# Side-chain preferences of an antibody Fv against a Lactobacillales acyltransferase

The target was an acyltransferase from Lactobacillales: MLVEKSGKVIIGNRVFFNNFCSINAMLSVTIDDDCIFGENVKIYDHNHCYQDRSQSISKQGFSTAAIQIGRNCWIGSQVTILKGVTIGDNSIIGAGVVVYQDVPENSIILSNGEIRKYG

The starting antibody Fv was: VH: EVQLVQSGAEVKKPGASVKVSCKASGYTFELSIFHWVRQAPGQGLEWIGGISLLFGYTVYRRKFQGRVTMTADTSTSTVYMELSSLRSEDTAVYYCARYDLLEKEEVWGQGTLVTVSS VL: DVQVTQSPSSLSASVGDRVTITCRSSQSPPKKIFLLGLSWYLHKPGKAPQLLIYEVSKRASGVPDRFSGSGSGTDFTLTISSLQPEDFATYYCMQADPIRYTFGQGTKVEIK

Predicted structure:
């Protein structure tokens, strides 16, 4: 698992990362206890700014928003978690999903984006 | 009711490969984790590996890494286990099992006898 | 890797007896509400294994209430309160972590 940061990364106890995962933090990424990550999961708490058409994207800096992943979550392979996302406790993110909105606790996000509640 | 139907018995020579199929009915394929478990004569149950579409990966027992491949075909609701470089020690009954994440239920196939002999 | 050990490896009993089988895991099972966790199976020759208990103490659908599971940490027990003729079989504990299955070596329960 590769961690690249100019920001803060806090990882709880008994967190597992499969191969090729990366965390890229410019502000804050927090992962609580007992989470499991599949292969090739990408976590970014930032994105390039692009609104100023008078400059190239590479020169416009970054927008950031903190990421929080609750306890006992299972993140499927090939998932991308984007800035500002909170994932509630006991939630499952299906393979290949791009997470750009908050996920409630006790939820399963299917590969097609459908949300199923359990418990 | 969910049923798992496995392919028929196979007789193979050492060094060959075998591919066992497991067809499921009446289930949501994405919400299932499929497992392959074998029992050799006089031995206990031995887990070979599992495959999950929801989690997007396949996990093999280390002993079988490099000799086993598990795949799934969602269009036919069928999972496969292929074991290569067969040895006499691979003679066993091979079971598939399906665990449903929402219903918390597990169903097993009838088993497939694979015999490896000269 | 998780390692799971059962005791005893075999036992003889009569119909009506109380039977206790123990299971020790090298690592505490994860407390996931969507996985099997520490489980118990019944297996008879010529038949597929049958899930009896999951998540330490929860009975699978259709399993009689004479079967119960208990335990915590790394030590777990299957109890059959009053053995019936159909209960002579081999019993396995299994730990799921997270989708890996690790079976114990089995406990054969035979008629006395």
């Amino acid at each position: 698992m590769l961690v690249e940061k100019s920001g803060k990364v806090i990882i709880g106890n008994r967190v597992f990362f499969n191969n090729f995962c990366s965390i890229n933090a410019m502000l804050s990424v927090t992962i609580d206890d007992d989470c499991i990550f599949g292969e090739n999961v990408k976590i970014y708490d930032h994105n390039h700014c692009y609104q100023d058409r008078s400059q190239s994207i590479s020169k416009q800096g970054f927008s950031t928003a903190a990421i929080q992943i609750g306890r006992n979550c299972w993140i499927g392979s090939q998932v991308t978690i984007l800035k500002g996302v909170t994932i509630g406790d006991n939630s499952i993110i299906g393979a290949g999903v791009v997470v750009y909105q908050d996920v409630p606790e006790n939820s399963i996000i299917l590969s097609n984006g459908e949300i199923r509640k359990y418990g | 009711e969910v049923q798992l139907v496995q392919s028929g018995a196979e007789v193979k020579k050492p060094g060959a490969s075998v591919k066992v199929s497991c067809k499921a009915s009446g289930y949501t394929f994405e919400l299932s984790i499929f497992h392959w478990v074998r029992q050799a004569p006089g031995q206990g149950l031995e887990w070979i590996g599992g495959i999950s579409l929801l989690f997007g990966y396949t996990v093999y027992r280390r002993k079988f890494q490099g000799r086993v491949t598990m795949t799934a075909d969602t269009s036919t609701s069928t999972v496969y286990m292929e074991l290569s470089s067969l040895r006499s020690e691979d003679t066993a009954v091979y079971y598939c099992a399906r665990y449903d994440l929402l219903e918390k239920e597990e169903v097993w196939g009838q088993g497939t006898l694979v015999t490896v002999s000269s | 890797d998780v390692q799971v050990t059962q005791s005893p490896s075999s036992l003889s009993a009569s119909v009506g007896d109380r039977v206790t089988i123990t299971c020790r895991s090298s690592q505490s099972p994860p407390k996931k509400i969507f996985l099997l966790g520490l489980s118990w199976y019944l297996h008879k020759p010529g038949k597929a294994p049958q899930l009896l208990i999951y998540e330490v103490s929860k009975r699978a659908s259709g399993v009689p209430d004479r079967f119960s599971g208990s335990g915590s940490g790394t030590d777990f027990t299957l109890t059959i309160s009053s053995l019936q003729p159909e209960d002579f079989a081999t019993y396995y504990c299994m730990q799921a972590d997270p989708i890996r299955y690790t079976f114990g070596q089995g406990t054969k329960v035979e008629i006395k």

All structures and effects reported here were predicted computationally and, however plausible, have not been verified by measurement.

## Heavy- and light-chain contacts around Trp74

The first variant combined H:Glu30→Asp + H:Phe55→Arg (H: and L: mark the binder's heavy and light chains, target residues have no prefix, and each chain is numbered sequentially). H:Glu30 had rested on Leu110 and hydrogen-bonded to Ser111, while H:Phe55 lay against Trp74 and Ile92 with its backbone bonded to Ser77. The pair was computed to be unfavorable, and the starting design was retained. No reliable binding geometry emerged. Placing a charge against nonpolar side chains may have been costly, although the shortened acid could also have contributed.

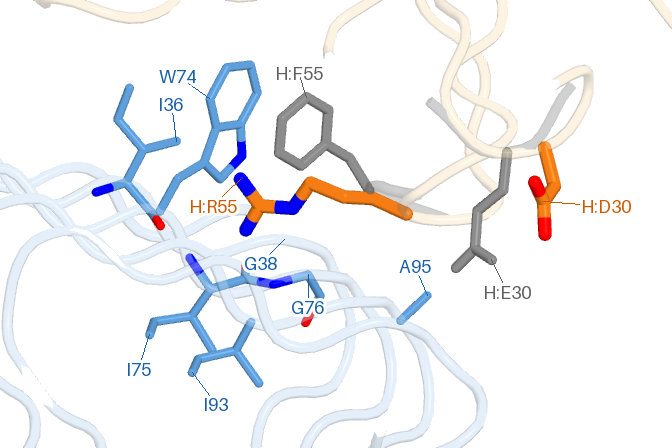
H:Phe55→Arg + H:Glu30→Asp on the earlier design's pose near Trp74, Gly76 and Ala95, with old side chains gray, new ones orange and target residues blue. Each close-up shows one of several predicted models, with close polar atoms joined by dashes; some don't hold up in repeat predictions, and the text doesn't count them.

L:Ile99→Tyr replaced a CDR-L3 residue that had touched only Trp74. It brought a predicted gain and became the best design so far. The tyrosine stayed against Trp74, formed a hydrogen bond to it and reached Phe16 and Asn18. A broad ring with a polar tip probably suited this partly aromatic, partly polar patch, outweighing the contacts lost elsewhere.

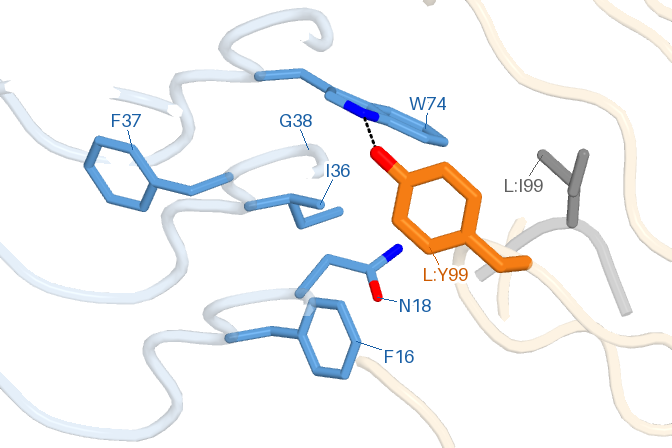
L:Ile99→Tyr, overlaid on the new pose, with Phe16, Asn18 and Trp74.

In L:Ile33→Phe + L:Pro98→Val, the isoleucine had contacted Asp34, Ile36 and Trp74, and the proline Phe16 and Ile36. The variant was computed to be neutral and was not kept. The phenylalanine lay against Asn72, Asn90 and Tyr118, and the valine against Ile36 and Trp74, apparently exchanging the old contacts for others of similar worth.

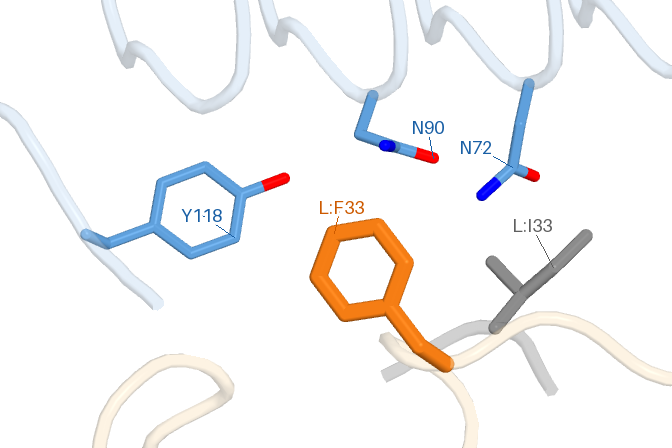
L:Ile33→Phe, overlaid on the new pose, with Asn72, Asn90 and Tyr118.

H:Thr28→Ser + H:Phe55→Asn altered a threonine that only grazed Arg116 and the ring that covered Trp74 and Ile92. A predicted loss followed, and both were dropped. The binder could not be placed with confidence. Given the threonine's marginal role, the likelier cause was a small polar amide facing a hydrophobic surface.

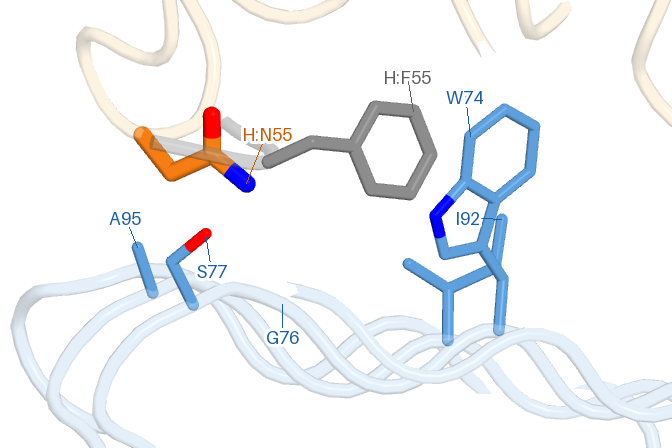
H:Phe55→Asn on the earlier design's pose, beside Trp74, Ser77 and Ile92.

Before H:Gly56→Leu + H:Leu102→Gln, the glycine backbone had bonded to Ser77 and the leucine had leaned on Ile108. The prediction was essentially unchanged, so neither was adopted. H:Leu56 met Ala95 and H:Gln102 hydrogen-bonded to Arg116, but H:Phe55 lost its backbone bonds to Ser77, which may have cancelled the additions.

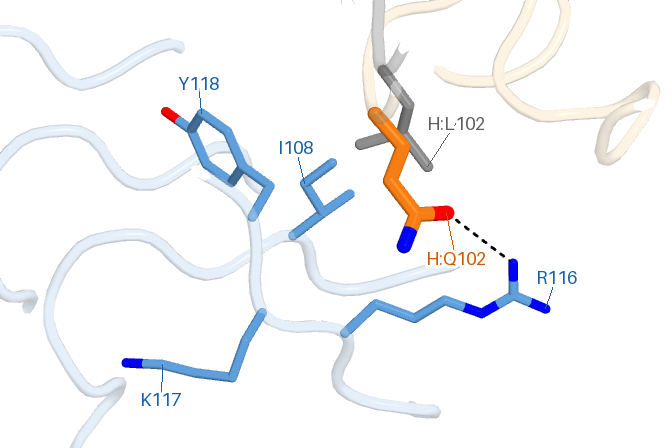
H:Leu102→Gln with Ile108, Arg116 and Tyr118.

## CDR-L3 and the Phe16 patch

L:Leu36→Thr + L:Tyr99→Thr replaced two neighbors of Trp74, the tyrosine also spanning Phe16 and Asn18. This was computed to be strongly unfavorable and was discarded. No dependable pose was obtained, but threonine is presumably too short to cover the surface that either larger residue had reached.

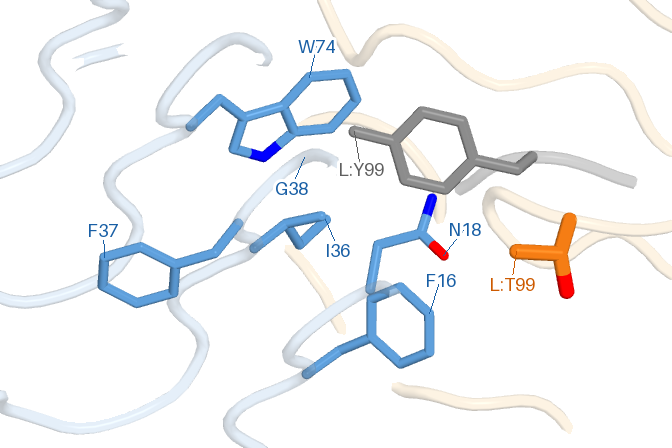
L:Tyr99→Thr with Phe16, Asn18 and Trp74.

H:Phe55→Tyr + L:Tyr99→Val added a hydroxyl to the ring on Trp74 and Ile92, and put a small branched residue where tyrosine had bridged Phe16, Asn18 and Trp74. The predicted loss was large, and the pair was set aside. The modelled complex was too uncertain to interpret. Valine can supply neither tyrosine's reach nor its side-chain hydrogen bond, though a cost from the added heavy-chain hydroxyl could not be excluded.

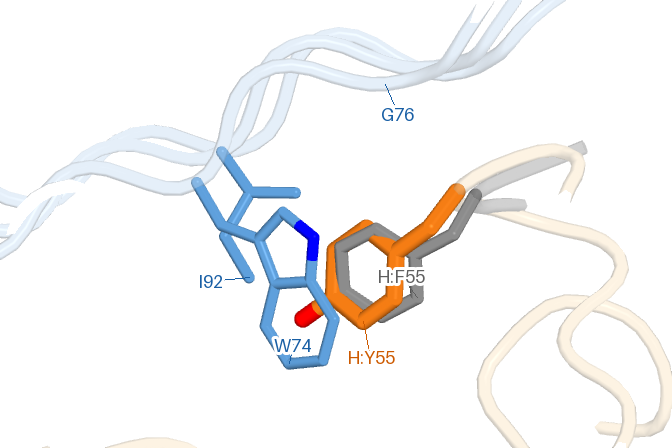
H:Phe55→Tyr beside Trp74, Gly76 and Ile92.

H:Glu30→Ile + L:Tyr99→Thr changed the same tyrosine along with the glutamate that engaged Leu110 and Ser111. It was rejected with a large predicted loss, again without a trustworthy pose. Each replacement of L:Tyr99 had a different partner, yet all fared badly, suggesting that losing the tyrosine was the common cause.

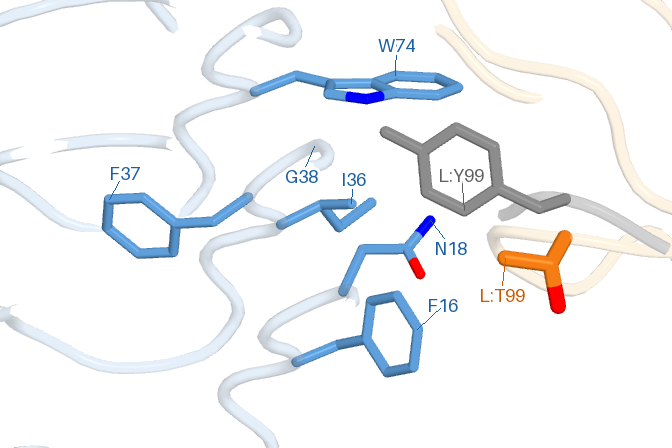
L:Tyr99→Thr among Phe16, Asn18, Ile36 and Trp74.

## CDR-L1 and the heavy-chain contacts near Leu110

In H:Leu31→Phe + L:Ile33→Gln, the leucine had touched Leu110, and the isoleucine Asp34, Ile36 and Trp74. The computed effect was neutral, leaving the best design so far in place. The phenylalanine still met Leu110, the glutamine bonded to the Asp34 backbone, and L:Lys31 formed a salt bridge with Asp34. These additions were perhaps offset by H:Glu30 disengaging from Leu110 and Ser111.

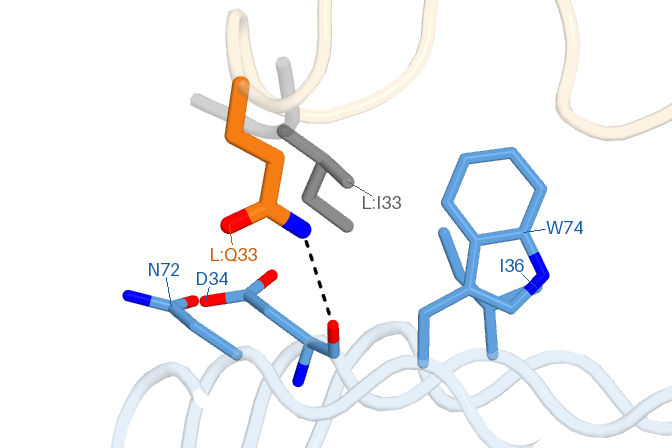
L:Ile33→Gln with Asp34, Ile36 and Asn72.

H:Leu54→Val + L:Phe34→Tyr changed a leucine that contacted Ile108 and paired backbone to backbone with Ala95, and a phenylalanine that sat on Ile92. The variant was computed to be strongly unfavorable and went no further. Without a credible pose, contacts could not explain this. Valine's shorter reach and the burial of a new hydroxyl were both possible causes.

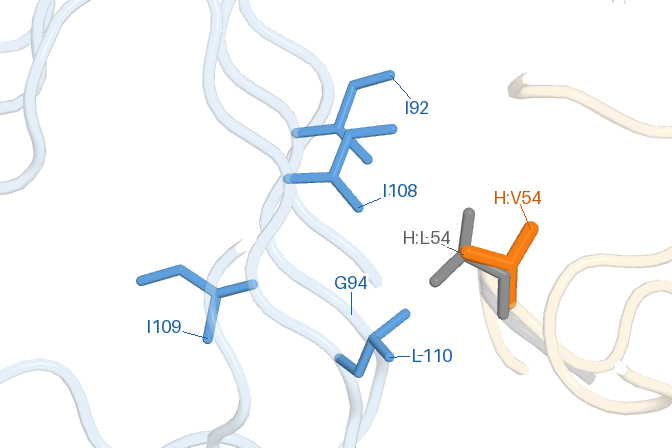
H:Leu54→Val near Ile92, Gly94, Ile108 and Leu110.

L:Lys31→Asp + L:Lys32→Asn replaced adjacent lysines, the first lacking any stable target contact and the second merely brushing Asn72. A large predicted gain made this the best design so far. L:Asp31 formed a salt bridge with Arg14, despite lying near the similarly charged Asp34. L:Asn32 hydrogen-bonded to the backbones of Asp34 and Cys73 and rested on Ile36. Short polar side chains probably anchored the loop better than flexible lysines, although their separate shares were not resolved.

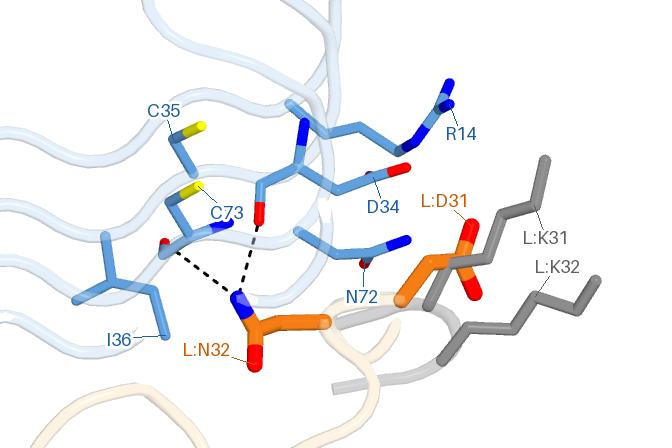
L:Lys31→Asp + L:Lys32→Asn, overlaid on the new pose, with Arg14, Asp34, Ile36 and Cys73.

L:Asp31→Pro + L:Phe34→Gly then exchanged the partner of Arg14 and a ring that now lay among Trp74, Asn90, Ile92 and Tyr118. The result was a large predicted loss, and neither was retained. Proline touched Asp34 but offered no salt bridge, glycine made no lasting contact, and L:Asn32 lost its bond to Asp34. Both the missing charge pair and the vacated hydrophobic site plausibly contributed.

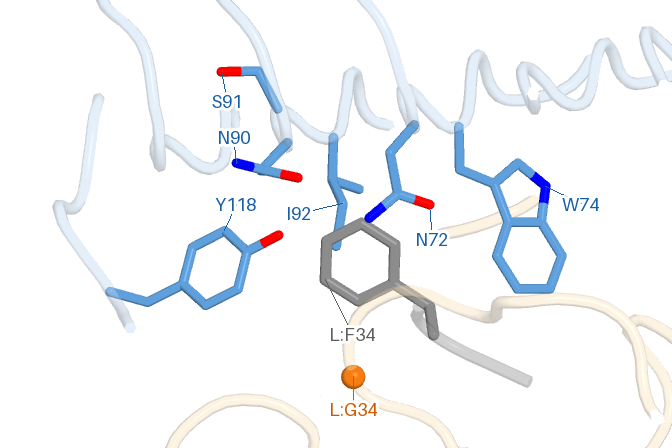
L:Phe34→Gly with Trp74, Asn90, Ile92 and Tyr118.

In H:Leu31→Phe + L:Asn32→Leu, the heavy-chain leucine had been touching Ile108, and the asparagine had bonded to the Asp34 and Cys73 backbones. The combination was computed to be strongly unfavorable and was abandoned. H:Phe31 spread across Ile108, Leu110 and Arg116, while L:Leu32 met Asp34 and Ile36 without hydrogen bonding, and the Arg14 salt bridge disappeared. Since H:Phe31 had appeared in a neutral variant, the missing amide was the more probable cause.

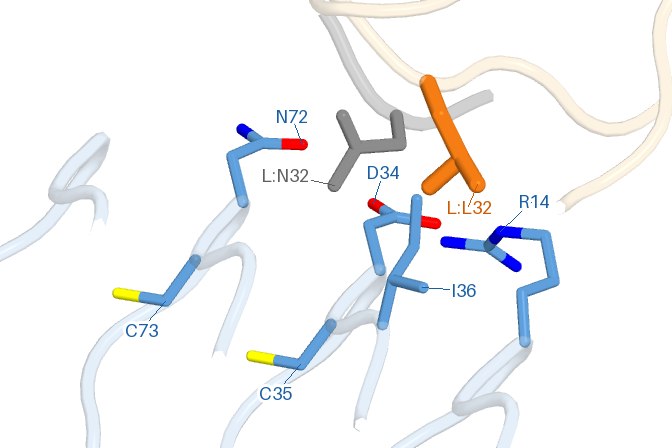
L:Asn32→Leu with Arg14, Asp34, Ile36 and Cys73.

## CDR-H2 and CDR-H3 along Ile92 and Ile108

H:Leu53→Arg + H:Phe55→Leu altered a leucine that scarcely reached Ala95 and the phenylalanine on Trp74 and Ile92. The pair was computed to be favorable and was carried forward. H:Arg53 only skimmed Ala95 and Ser111, whereas H:Leu55 kept Trp74 and the backbone bonds to Ser77 but left Ile92. H:Leu101 now met Ile92, H:Leu54 reached Gly94 and L:Phe34 reached Ser91. The smaller hydrophobic residue may have let neighboring loops settle closer, though the arginine could also have helped.

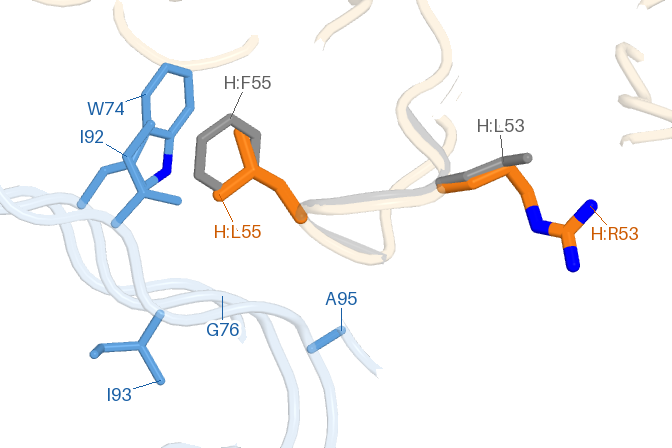
H:Leu53→Arg + H:Phe55→Leu with Trp74, Ile92 and Ala95.

H:Leu102→Tyr enlarged a CDR-H3 residue lying against Ile108 and Tyr118. No appreciable change was predicted, and leucine stayed. The tyrosine kept those neighbors, added Arg116 and hydrogen-bonded to the Lys117 backbone. The contacts did not explain why this brought no benefit.

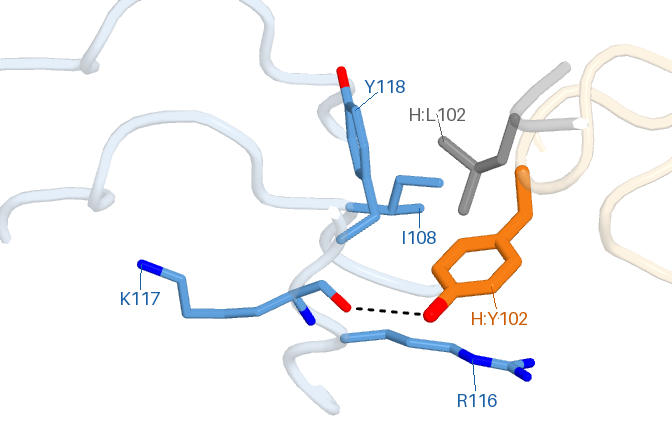
H:Leu102→Tyr with Ile108, Arg116, Lys117 and Tyr118.

H:Leu55→Phe + L:Asn32→Phe replaced the leucine on Trp74 and the asparagine bonded to the Asp34 and Cys73 backbones. It gave a large predicted loss and was not kept. H:Phe55 regained Ile92 as H:Leu101 lost it, and L:Phe32 lay on Asp34 and Ile36 without hydrogen bonds. As with leucine, a nonpolar group seemed unable to stand in for the amide, and the heavy-chain reversion may have added to the cost.

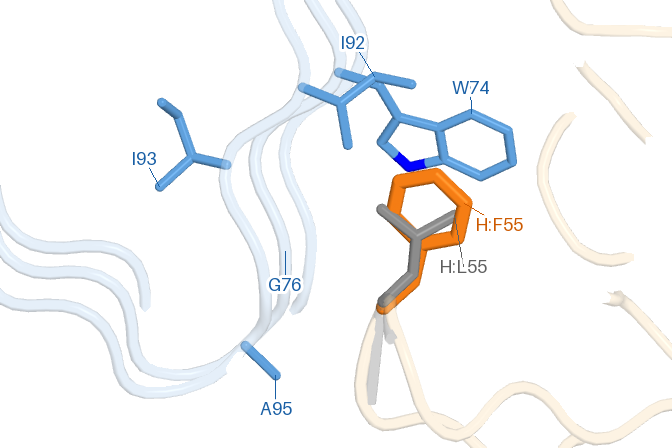
H:Leu55→Phe beside Trp74, Gly76 and Ile92.

## The interface as a whole

The best design overall carried H:Leu53→Arg + H:Phe55→Leu + L:Lys31→Asp + L:Lys32→Asn + L:Ile99→Tyr. It showed a large predicted gain over the start, and its interface was modelled with confidence.

Its sequence was: VH: EVQLVQSGAEVKKPGASVKVSCKASGYTFELSIFHWVRQAPGQGLEWIGGISRLLGYTVYRRKFQGRVTMTADTSTSTVYMELSSLRSEDTAVYYCARYDLLEKEEVWGQGTLVTVSS VL: DVQVTQSPSSLSASVGDRVTITCRSSQSPPDNIFLLGLSWYLHKPGKAPQLLIYEVSKRASGVPDRFSGSGSGTDFTLTISSLQPEDFATYYCMQADPYRYTFGQGTKVEIK

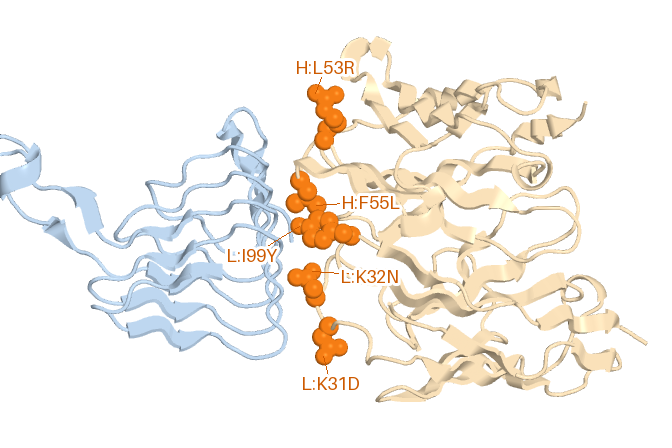
The final complex, with the target pale blue, the binder pale orange and side chains that differ from the start as orange spheres.

The predictions favored hydrophobic cover over Trp74, Ile92, Ile108 and Leu110, supplied chiefly by L:Phe34 and the leucines at H:54, H:55, H:101 and H:102, with the CDR-H2 backbone bonded to Ser77 and Ala95. Beside this core, they favored a hydrogen-bonding aromatic residue at L:99 spanning Phe16, Asn18 and Trp74, a short amide at L:32 for the Asp34 and Cys73 backbones, and an acid at L:31 facing Arg14. H:31, H:56, H:102, L:33 and L:98 appeared more tolerant, and added contacts there did not ensure a predicted gain.

The predictions disfavored small residues at L:99, nonpolar residues at L:32, charged or polar residues at H:55, and variants that shortened H:Leu54 or replaced L:Phe34. Most of these preferences were inferred from paired replacements, and only the gain from L:Tyr99 was computed in isolation.